Side-chain swaps in a nanobody directed at a bacterial Trm112 family protein

The site considered here poses a mixed chemical problem. It lies on a bacterial Trm112 family protein, where greasy side chains sit close beside acidic ones. A binder must bury the first without stranding the second, because a carboxylate that loses water and gains no partner is costly. The binder is a nanobody, a single antibody domain that reaches its target mainly through three loops, CDR1, CDR2 and CDR3. All structures and binding outcomes below are computed estimates, and only experiment could confirm them.

Target sequence: MGNVNLDKDLLAILCCPETKQAVHLADEPLIERLNDQVARGELRNKAGQPVKEKLDGGLIRADRKILYPVRDDIPVMLIDEGIPLEPYL

Starting nanobody sequence: QVQLQESGGGLVQPGGSLRLSCAASGFTSGILGMRWYRQAPGEEREFVAFIYLPSGRTNYADSVKGRFTISRDNGKNTLYLQMNSLKPEDTAVYFCVARSLYEPESWGQGTQVTVSS

Backbone model:
Amino acid sequence: MGNVNLDKDLLAILCCPETKQAVHLADEPLIERLNDQVARGELRNKAGQPVKEKLDGGLIRADRKILYPVRDDIPVMLIDEGIPLEPYL
Amino acid sequence: QVQLQESGGGLVQPGGSLRLSCAASGFTSGILGMRWYRQAPGEEREFVAFIYLPSGRTNYADSVKGRFTISRDNGKNTLYLQMNSLKPEDTAVYFCVARSLYEPESWGQGTQVTVSS
């Protein structure tokens, strides 16, 4: 649970599609907190849409403001699907 | 940008087998993973199987483990789902989904599988 198996070569080249900042794997407690909000229907992405699918993990942007979901070990690097973290930290 | 077309569905008796195909066309170079989902009438879509294309790593729903196998053609844009030991509860429309890093998911139109005596 919470174990994301990302290709190391992929992780090394990933960046935020909006700002080009580096991204890093989010820790398991943060993902668990976000998934509690998913289960309650309360987690929203940057587009204002409810996040309906449980996160396997996430990539947190270097400034800690945005998390990009990881599902099935594939990051979702879409600006609008990023999850603003400030309400949930 | 990516078009997906499923095929291979049909009517089959319990205990039988089918192989579903998903042909990908258009801009396919960004695809990293592919999933099969299914949806029975009046139900929500259910995950069936996933393959991570670079390594070939797979994952399956518990309800299909040991009976279904996801695979791909070498060097081709075709995904397969081999379904063995089919049961009436496997009856559904099966969808192929392509996963990319920087593009929205692409979904096929679905193919019907019906398991009935």

Numbering runs sequentially along each chain as shown. On the target, the nonpolar part of the site includes L10, I13, L14, I74, P75, M77 and L78, and the acidic part includes D7, D9, D72, D73 and E81. The starting nanobody has no reliable predicted pose, so its own contacts cannot be described. Each mutant below is compared with the parent sequence, meaning the best design at that point.

The opening mutant carries two swaps, R to K at position 35 in CDR1 and E to Q at position 103 in CDR3. What the old residues touched is unknown. The binder with both swaps is predicted to outbind the parent sequence, and it becomes the new parent. In its modelled pose, K35 forms a salt bridge with target D72, while Q103 makes only slight contact with L78. Removing a negative charge from a binder that faces an acidic surface may help, but the two swaps are not separated.

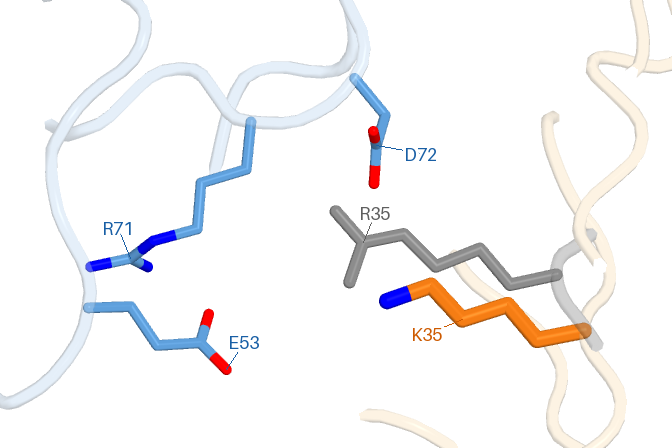
Close-up of R to K at position 35, with the old side chain in gray, the new one in orange and target residues E53, R71 and D72 in blue. Each close-up shows one of several predicted models, with close polar atoms joined by dashes; the text follows the consensus of the predictions, so the two can differ.

The next mutant combines R to Y at position 57 in CDR2 with R to F at position 99 in CDR3. In the parent sequence, R57 forms a salt bridge with target D73, and R99 lies against I74 while its side chain hydrogen-bonds to the backbone of that residue. Set against the parent sequence, the mutant has predicted binding that is far inferior, and neither swap is kept. No trustworthy pose comes with it, so new contacts cannot be read. A likely factor is the loss of positive charge opposite D73.

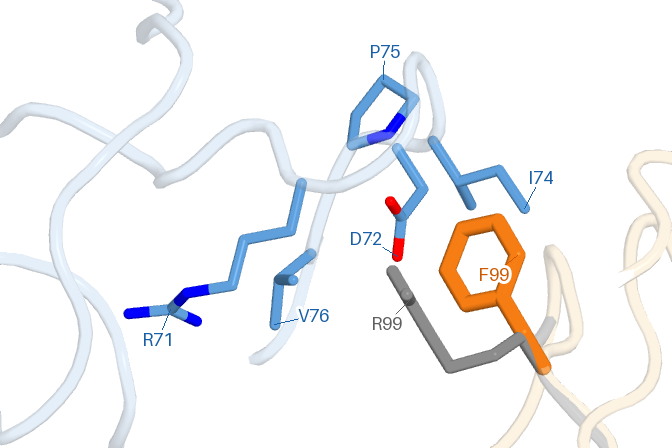
Close-up of R to F at position 99, laid onto the earlier design's pose, with target residues R71, D72, I74, P75 and V76.

Another mutant pairs K to S at position 35 with Y to D at position 52 in CDR2. K35 holds the salt bridge with target D72, and Y52 rests against I74. The predicted call is a large reduction in binding, and the parent sequence stands. The mutant's placement is too uncertain to show what S35 and D52 touch. The pair removes a positive charge and adds a negative one near target aspartates, which probably invites repulsion.

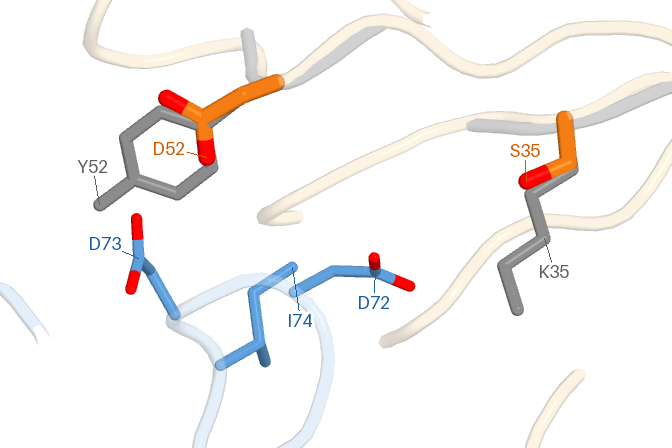
Close-up of Y to D at position 52 and K to S at position 35, laid onto the earlier design's pose, with target residues D72, D73 and I74.

Here F becomes S at position 50 in CDR2, and R becomes K at position 99. F50 lies against target D72 and I74, and R99 keeps its packing and hydrogen bond at I74. The annotation for this mutant is "probably a much worse binder", again a prediction, and the parent sequence is retained. Its contacts are not resolved with confidence. Serine is small and polar, so it likely gives up the nonpolar cover that phenylalanine offers I74; how much the lysine matters cannot be told.

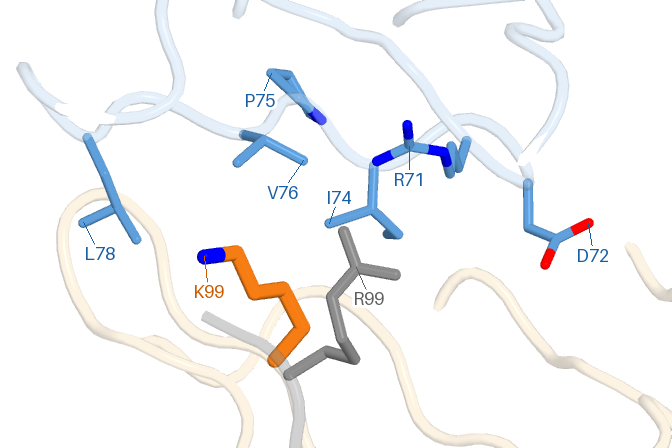
Close-up of R to K at position 99, with target residues R71, D72, I74, P75, V76 and L78.

Two swaps come together in the following mutant, L to I at position 32 in CDR1 and R to N at position 99. Both old residues meet target I74, L32 by packing and R99 by packing and a hydrogen bond to its backbone. The binding call is weakened relative to the parent sequence, as predicted, and neither swap is carried forward. The pose is not dependable. Asparagine is smaller than arginine and probably covers less of I74, whereas isoleucine is about as greasy as leucine, so its share in the loss is unclear.

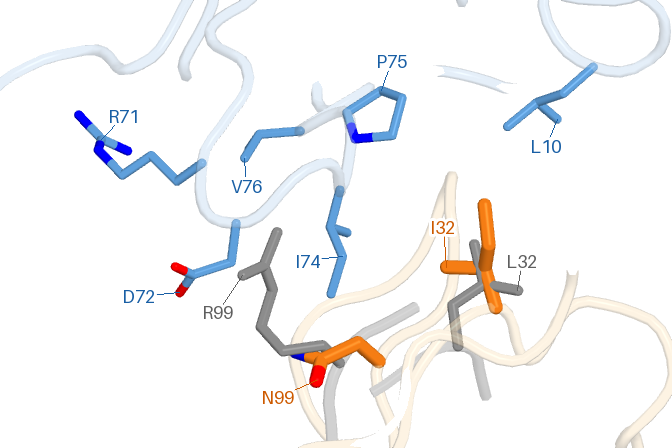
Close-up of R to N at position 99 and L to I at position 32, with target residues L10, R71, D72, I74, P75 and V76.

Attention moves to the tip of CDR3, with L to S at position 101 and Y to K at position 102. L101 packs against target L10, L14 and P75 and shares a backbone-to-backbone hydrogen bond with M77; Y102 covers P17 and M77. By the computed reckoning, the mutant is about as good a binder as the parent sequence, which is left as it was. S101 keeps the backbone bond with M77 and its side chain hydrogen-bonds to the backbone of P75, while K102 grazes L14, M77 and L78. Elsewhere, Y52 now packs on D73, and R99 gives up its hydrogen bond at I74 for a salt bridge with D72. These new polar contacts may offset the lost greasy ones.

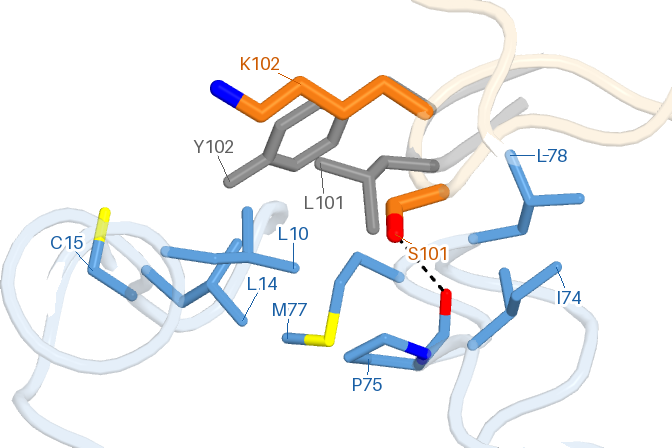
Close-up of L to S at position 101 and Y to K at position 102, with target residues L10, L14, C15, I74, P75, M77 and L78.

The next mutant has L to I at position 32 and Y to H at position 102. In the parent sequence, L32 sits against target I74 and Y102 against P17 and M77. The binder with these swaps is predicted to underperform the parent sequence, and both are dropped. No firm pose shows where I32 and H102 settle. Histidine is smaller and more polar than tyrosine, but lysine at the same position came out even in other company, so lost greasy surface there is not a sufficient explanation.

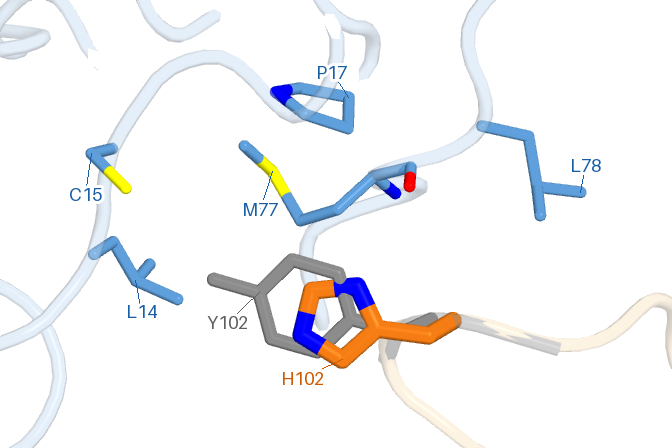
Close-up of Y to H at position 102, with target residues L14, C15, P17, M77 and L78.

L to I at position 32 appears again, now with P to R at position 104 in CDR3. L32 packs on target I74, and P104 on L78. The mutant is set against the parent sequence, and its predicted binding is found to be inferior, so the parent sequence does not change. Its contacts remain undetermined, and nothing in the parent's contacts says which swap is responsible.

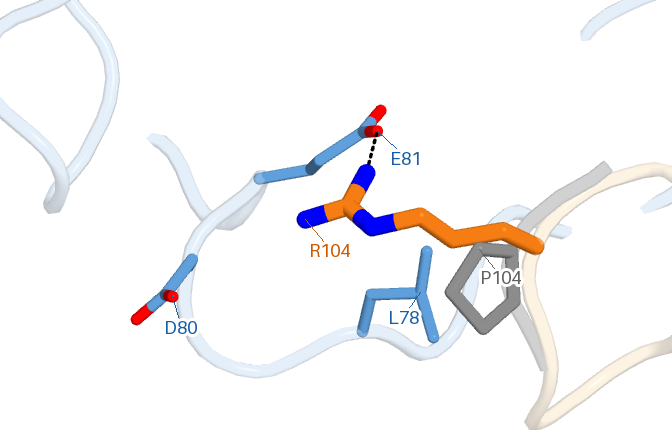
Close-up of P to R at position 104, with target residues L78, D80 and E81.

A related mutant keeps those two swaps, L to I at position 32 and P to R at position 104, and adds Q to E at position 103. The old residues are L32 against target I74, P104 against L78, and Q103 in slight contact with L78. The predicted call is reduced binding, and none of the three swaps is adopted. The modelled pose is again unreliable. Restoring a glutamate near an acidic surface is unlikely to help, though the losing pair beside it hides any separate effect.

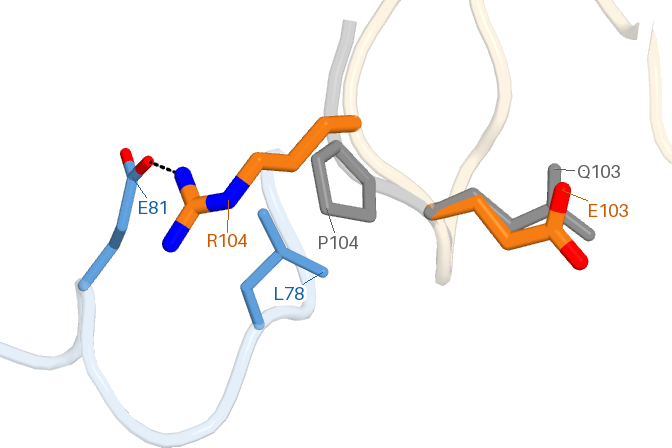
Close-up of P to R at position 104 and Q to E at position 103, with target residues L78 and E81.

Three swaps make up the next mutant: Y to R at position 52, R to Y at position 99 and P to R at position 104. Y52 lies on target I74, R99 packs there and hydrogen-bonds to its backbone, and P104 touches L78. The annotation reads "probably a better binder", by prediction, and all three swaps enter the parent sequence. R52 now packs on D73 and forms a salt bridge with it; R104 stays against L78 and adds a salt bridge with E81. Y99 only brushes I74. L32 gains contact with P75, while L101 loses its packing there and its backbone bond with M77. The two new pairings of opposite charge are the likeliest source of the gain, which belongs to the three swaps jointly.

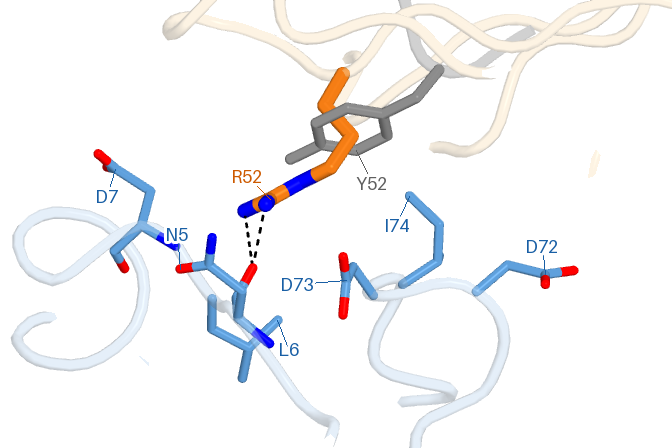
Close-up of Y to R at position 52, with target residues N5, L6, D7, D72, D73 and I74.

From this parent, a mutant takes L to I at position 32 and R to D at position 104. L32 now packs on target L10, I74 and P75, and R104 holds L78 and the salt bridge with E81. The binding call is predicted to be greatly weakened relative to the parent sequence, and the swaps are not retained. The new contacts cannot be assigned. Aspartate at 104 would set one negative charge near another, E81, which probably hurts.

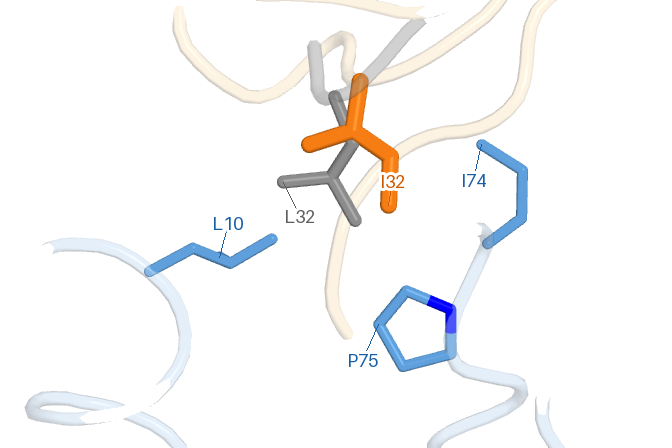
Close-up of L to I at position 32, with target residues L10, I74 and P75.

Position 32 changes again, this time L to F, together with P to Y at position 54 in CDR2. L32 covers target L10, I74 and P75, while P54 touches only D7. By the computed reckoning, the mutant is a far stronger binder than the parent sequence, and both swaps are carried forward. F32 keeps the same three neighbours, and Y54 reaches D7, D9, L10 and I13. K35 exchanges its salt bridge with D72 for a side-chain hydrogen bond to that residue's backbone and packs on I74; R52 also gains D7, and L101 leaves L14. The larger aromatic surfaces plausibly cover more of the greasy patch, but the pair cannot be divided.

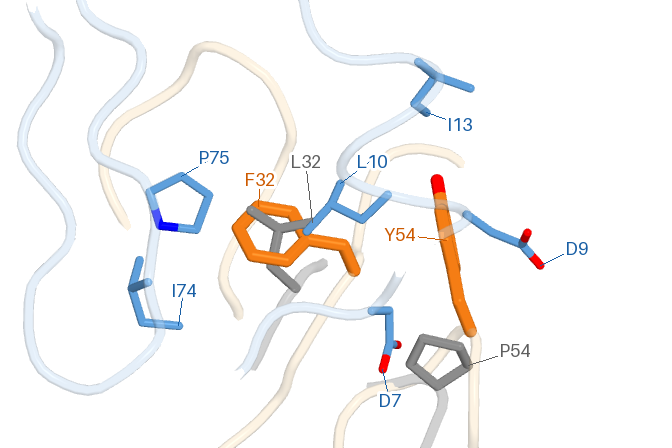
Close-up of L to F at position 32 and P to Y at position 54, with target residues D7, D9, L10, I13, I74 and P75.

The next mutant swaps S to R at position 55 and R to Y at position 57, both in CDR2. S55 bonds to target D7 through both its backbone and its side chain, and R57 hydrogen-bonds to N5 and forms a salt bridge with D7. The binder with these swaps is predicted to underperform the parent sequence by a wide margin, and the parent sequence is kept. No confident arrangement of R55 and Y57 emerges. Tyrosine cannot replace arginine's charge opposite D7, a likely part of the loss.

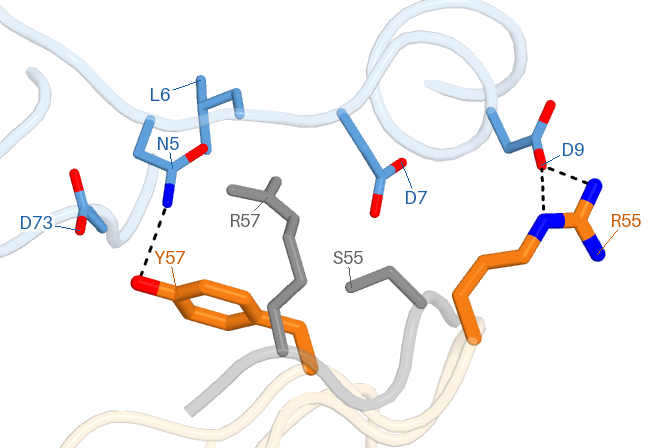
Close-up of R to Y at position 57 and S to R at position 55, with target residues N5, L6, D7, D9 and D73.

Three positions change in the following mutant: F to R at position 50, Y to W at position 54 and R to L at position 104. F50 packs on target D73 and I74, Y54 on D7, D9, L10 and I13, and R104 on L78 with its salt bridge to E81. Set against the parent sequence, the mutant shows predicted binding that is far inferior, and all three swaps are discarded. Its pose gives no usable contacts. Leucine at 104 leaves E81 without its charged partner, a probable cost, but the effect of tryptophan at 54 cannot be isolated.

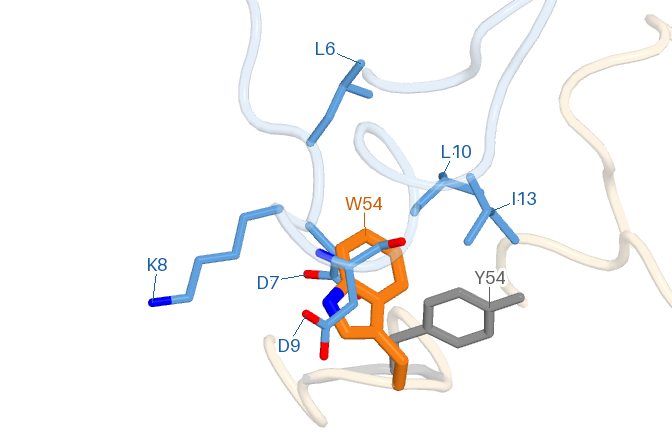
Close-up of Y to W at position 54, laid onto the earlier design's pose, with target residues L6, D7, K8, D9, L10 and I13.

Another triple mutant has R to F at position 52, N to F at position 59 in CDR2 and Y to W at position 99. R52 packs on target D7, forms a salt bridge with D73 and hydrogen-bonds through its side chain to the backbone of N5; N59 only skims D73, and Y99 lies against I74. The predicted call is a large drop in binding, and the parent sequence stays in place. The new aromatic residues have no reliably modelled contacts. Phenylalanine at 52 cannot answer the charge of D73, which probably contributes.

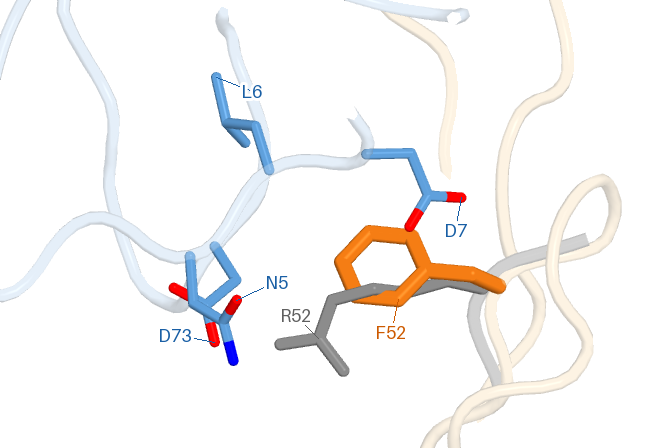
Close-up of R to F at position 52, laid onto the earlier design's pose, with target residues N5, L6, D7 and D73.

The mutant considered now has S to A at position 55 and Y to I at position 99. S55 makes its backbone and side-chain hydrogen bonds to target D7, and Y99 packs on I74. The annotation is "probably a much worse binder", as a prediction, and neither swap is accepted. The computed pose is too unsure to list new contacts. Alanine has no hydroxyl, so the side-chain bond to D7 is presumably lost, although the change at 99 may share the blame.

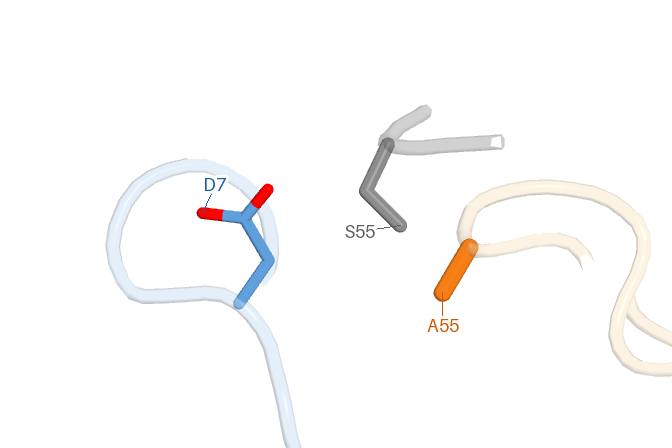
Close-up of S to A at position 55, with target residue D7.

The best design overall is therefore the mutant with F32 and Y54, which also carries K35, R52, Y99, Q103 and R104 from earlier rounds. It is predicted to bind far better than the starting nanobody, with moderate confidence in its interface.

Final nanobody sequence: QVQLQESGGGLVQPGGSLRLSCAASGFTSGIFGMKWYRQAPGEEREFVAFIRLYSGRTNYADSVKGRFTISRDNGKNTLYLQMNSLKPEDTAVYFCVAYSLYQRESWGQGTQVTVSS

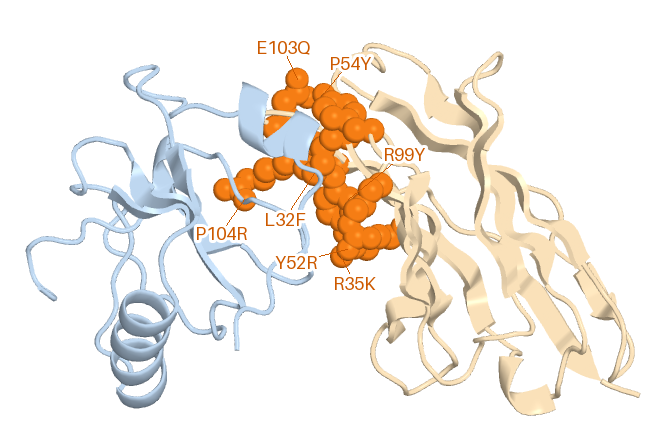
The whole final complex, with the target in pale blue, the binder in pale orange and the side chains that differ from the start shown as orange spheres.

For this target, the predictions favor a binder that sets positive charge against the acids and aromatic surface against the greasy patch. Arginine suits position 52, facing D73, and position 57, facing D7; every swap away from either arginine falls in a losing mutant, always with company. Arginine at 104 pairs with E81, yet it also appears in two losing mutants beside isoleucine at 32, so its value seems to depend on its surroundings. Lysine serves at 35, near D72.

Among the greasy contacts, phenylalanine at 32 and tyrosine at 54 cover L10 and its neighbours, and phenylalanine at 50 covers I74. Isoleucine at 32 is best avoided, since it recurs only in losing mutants, though never alone. Serine and arginine at 50 also lose, each in combination. Position 55 favors the small, hydrogen-bonding serine next to D7. At 99, tyrosine is the one replacement found in a winning mutant, but the contacts do not explain why phenylalanine and tryptophan fare badly there. The CDR3 tip looks more forgiving: serine at 101 with lysine at 102 comes out even, although tyrosine at 102 makes broad contact in the final pose, with L14, C15, P17 and M77. Above all, the predictions advise against adding acidic side chains at 52, 103 or 104, where the target already supplies negative charge.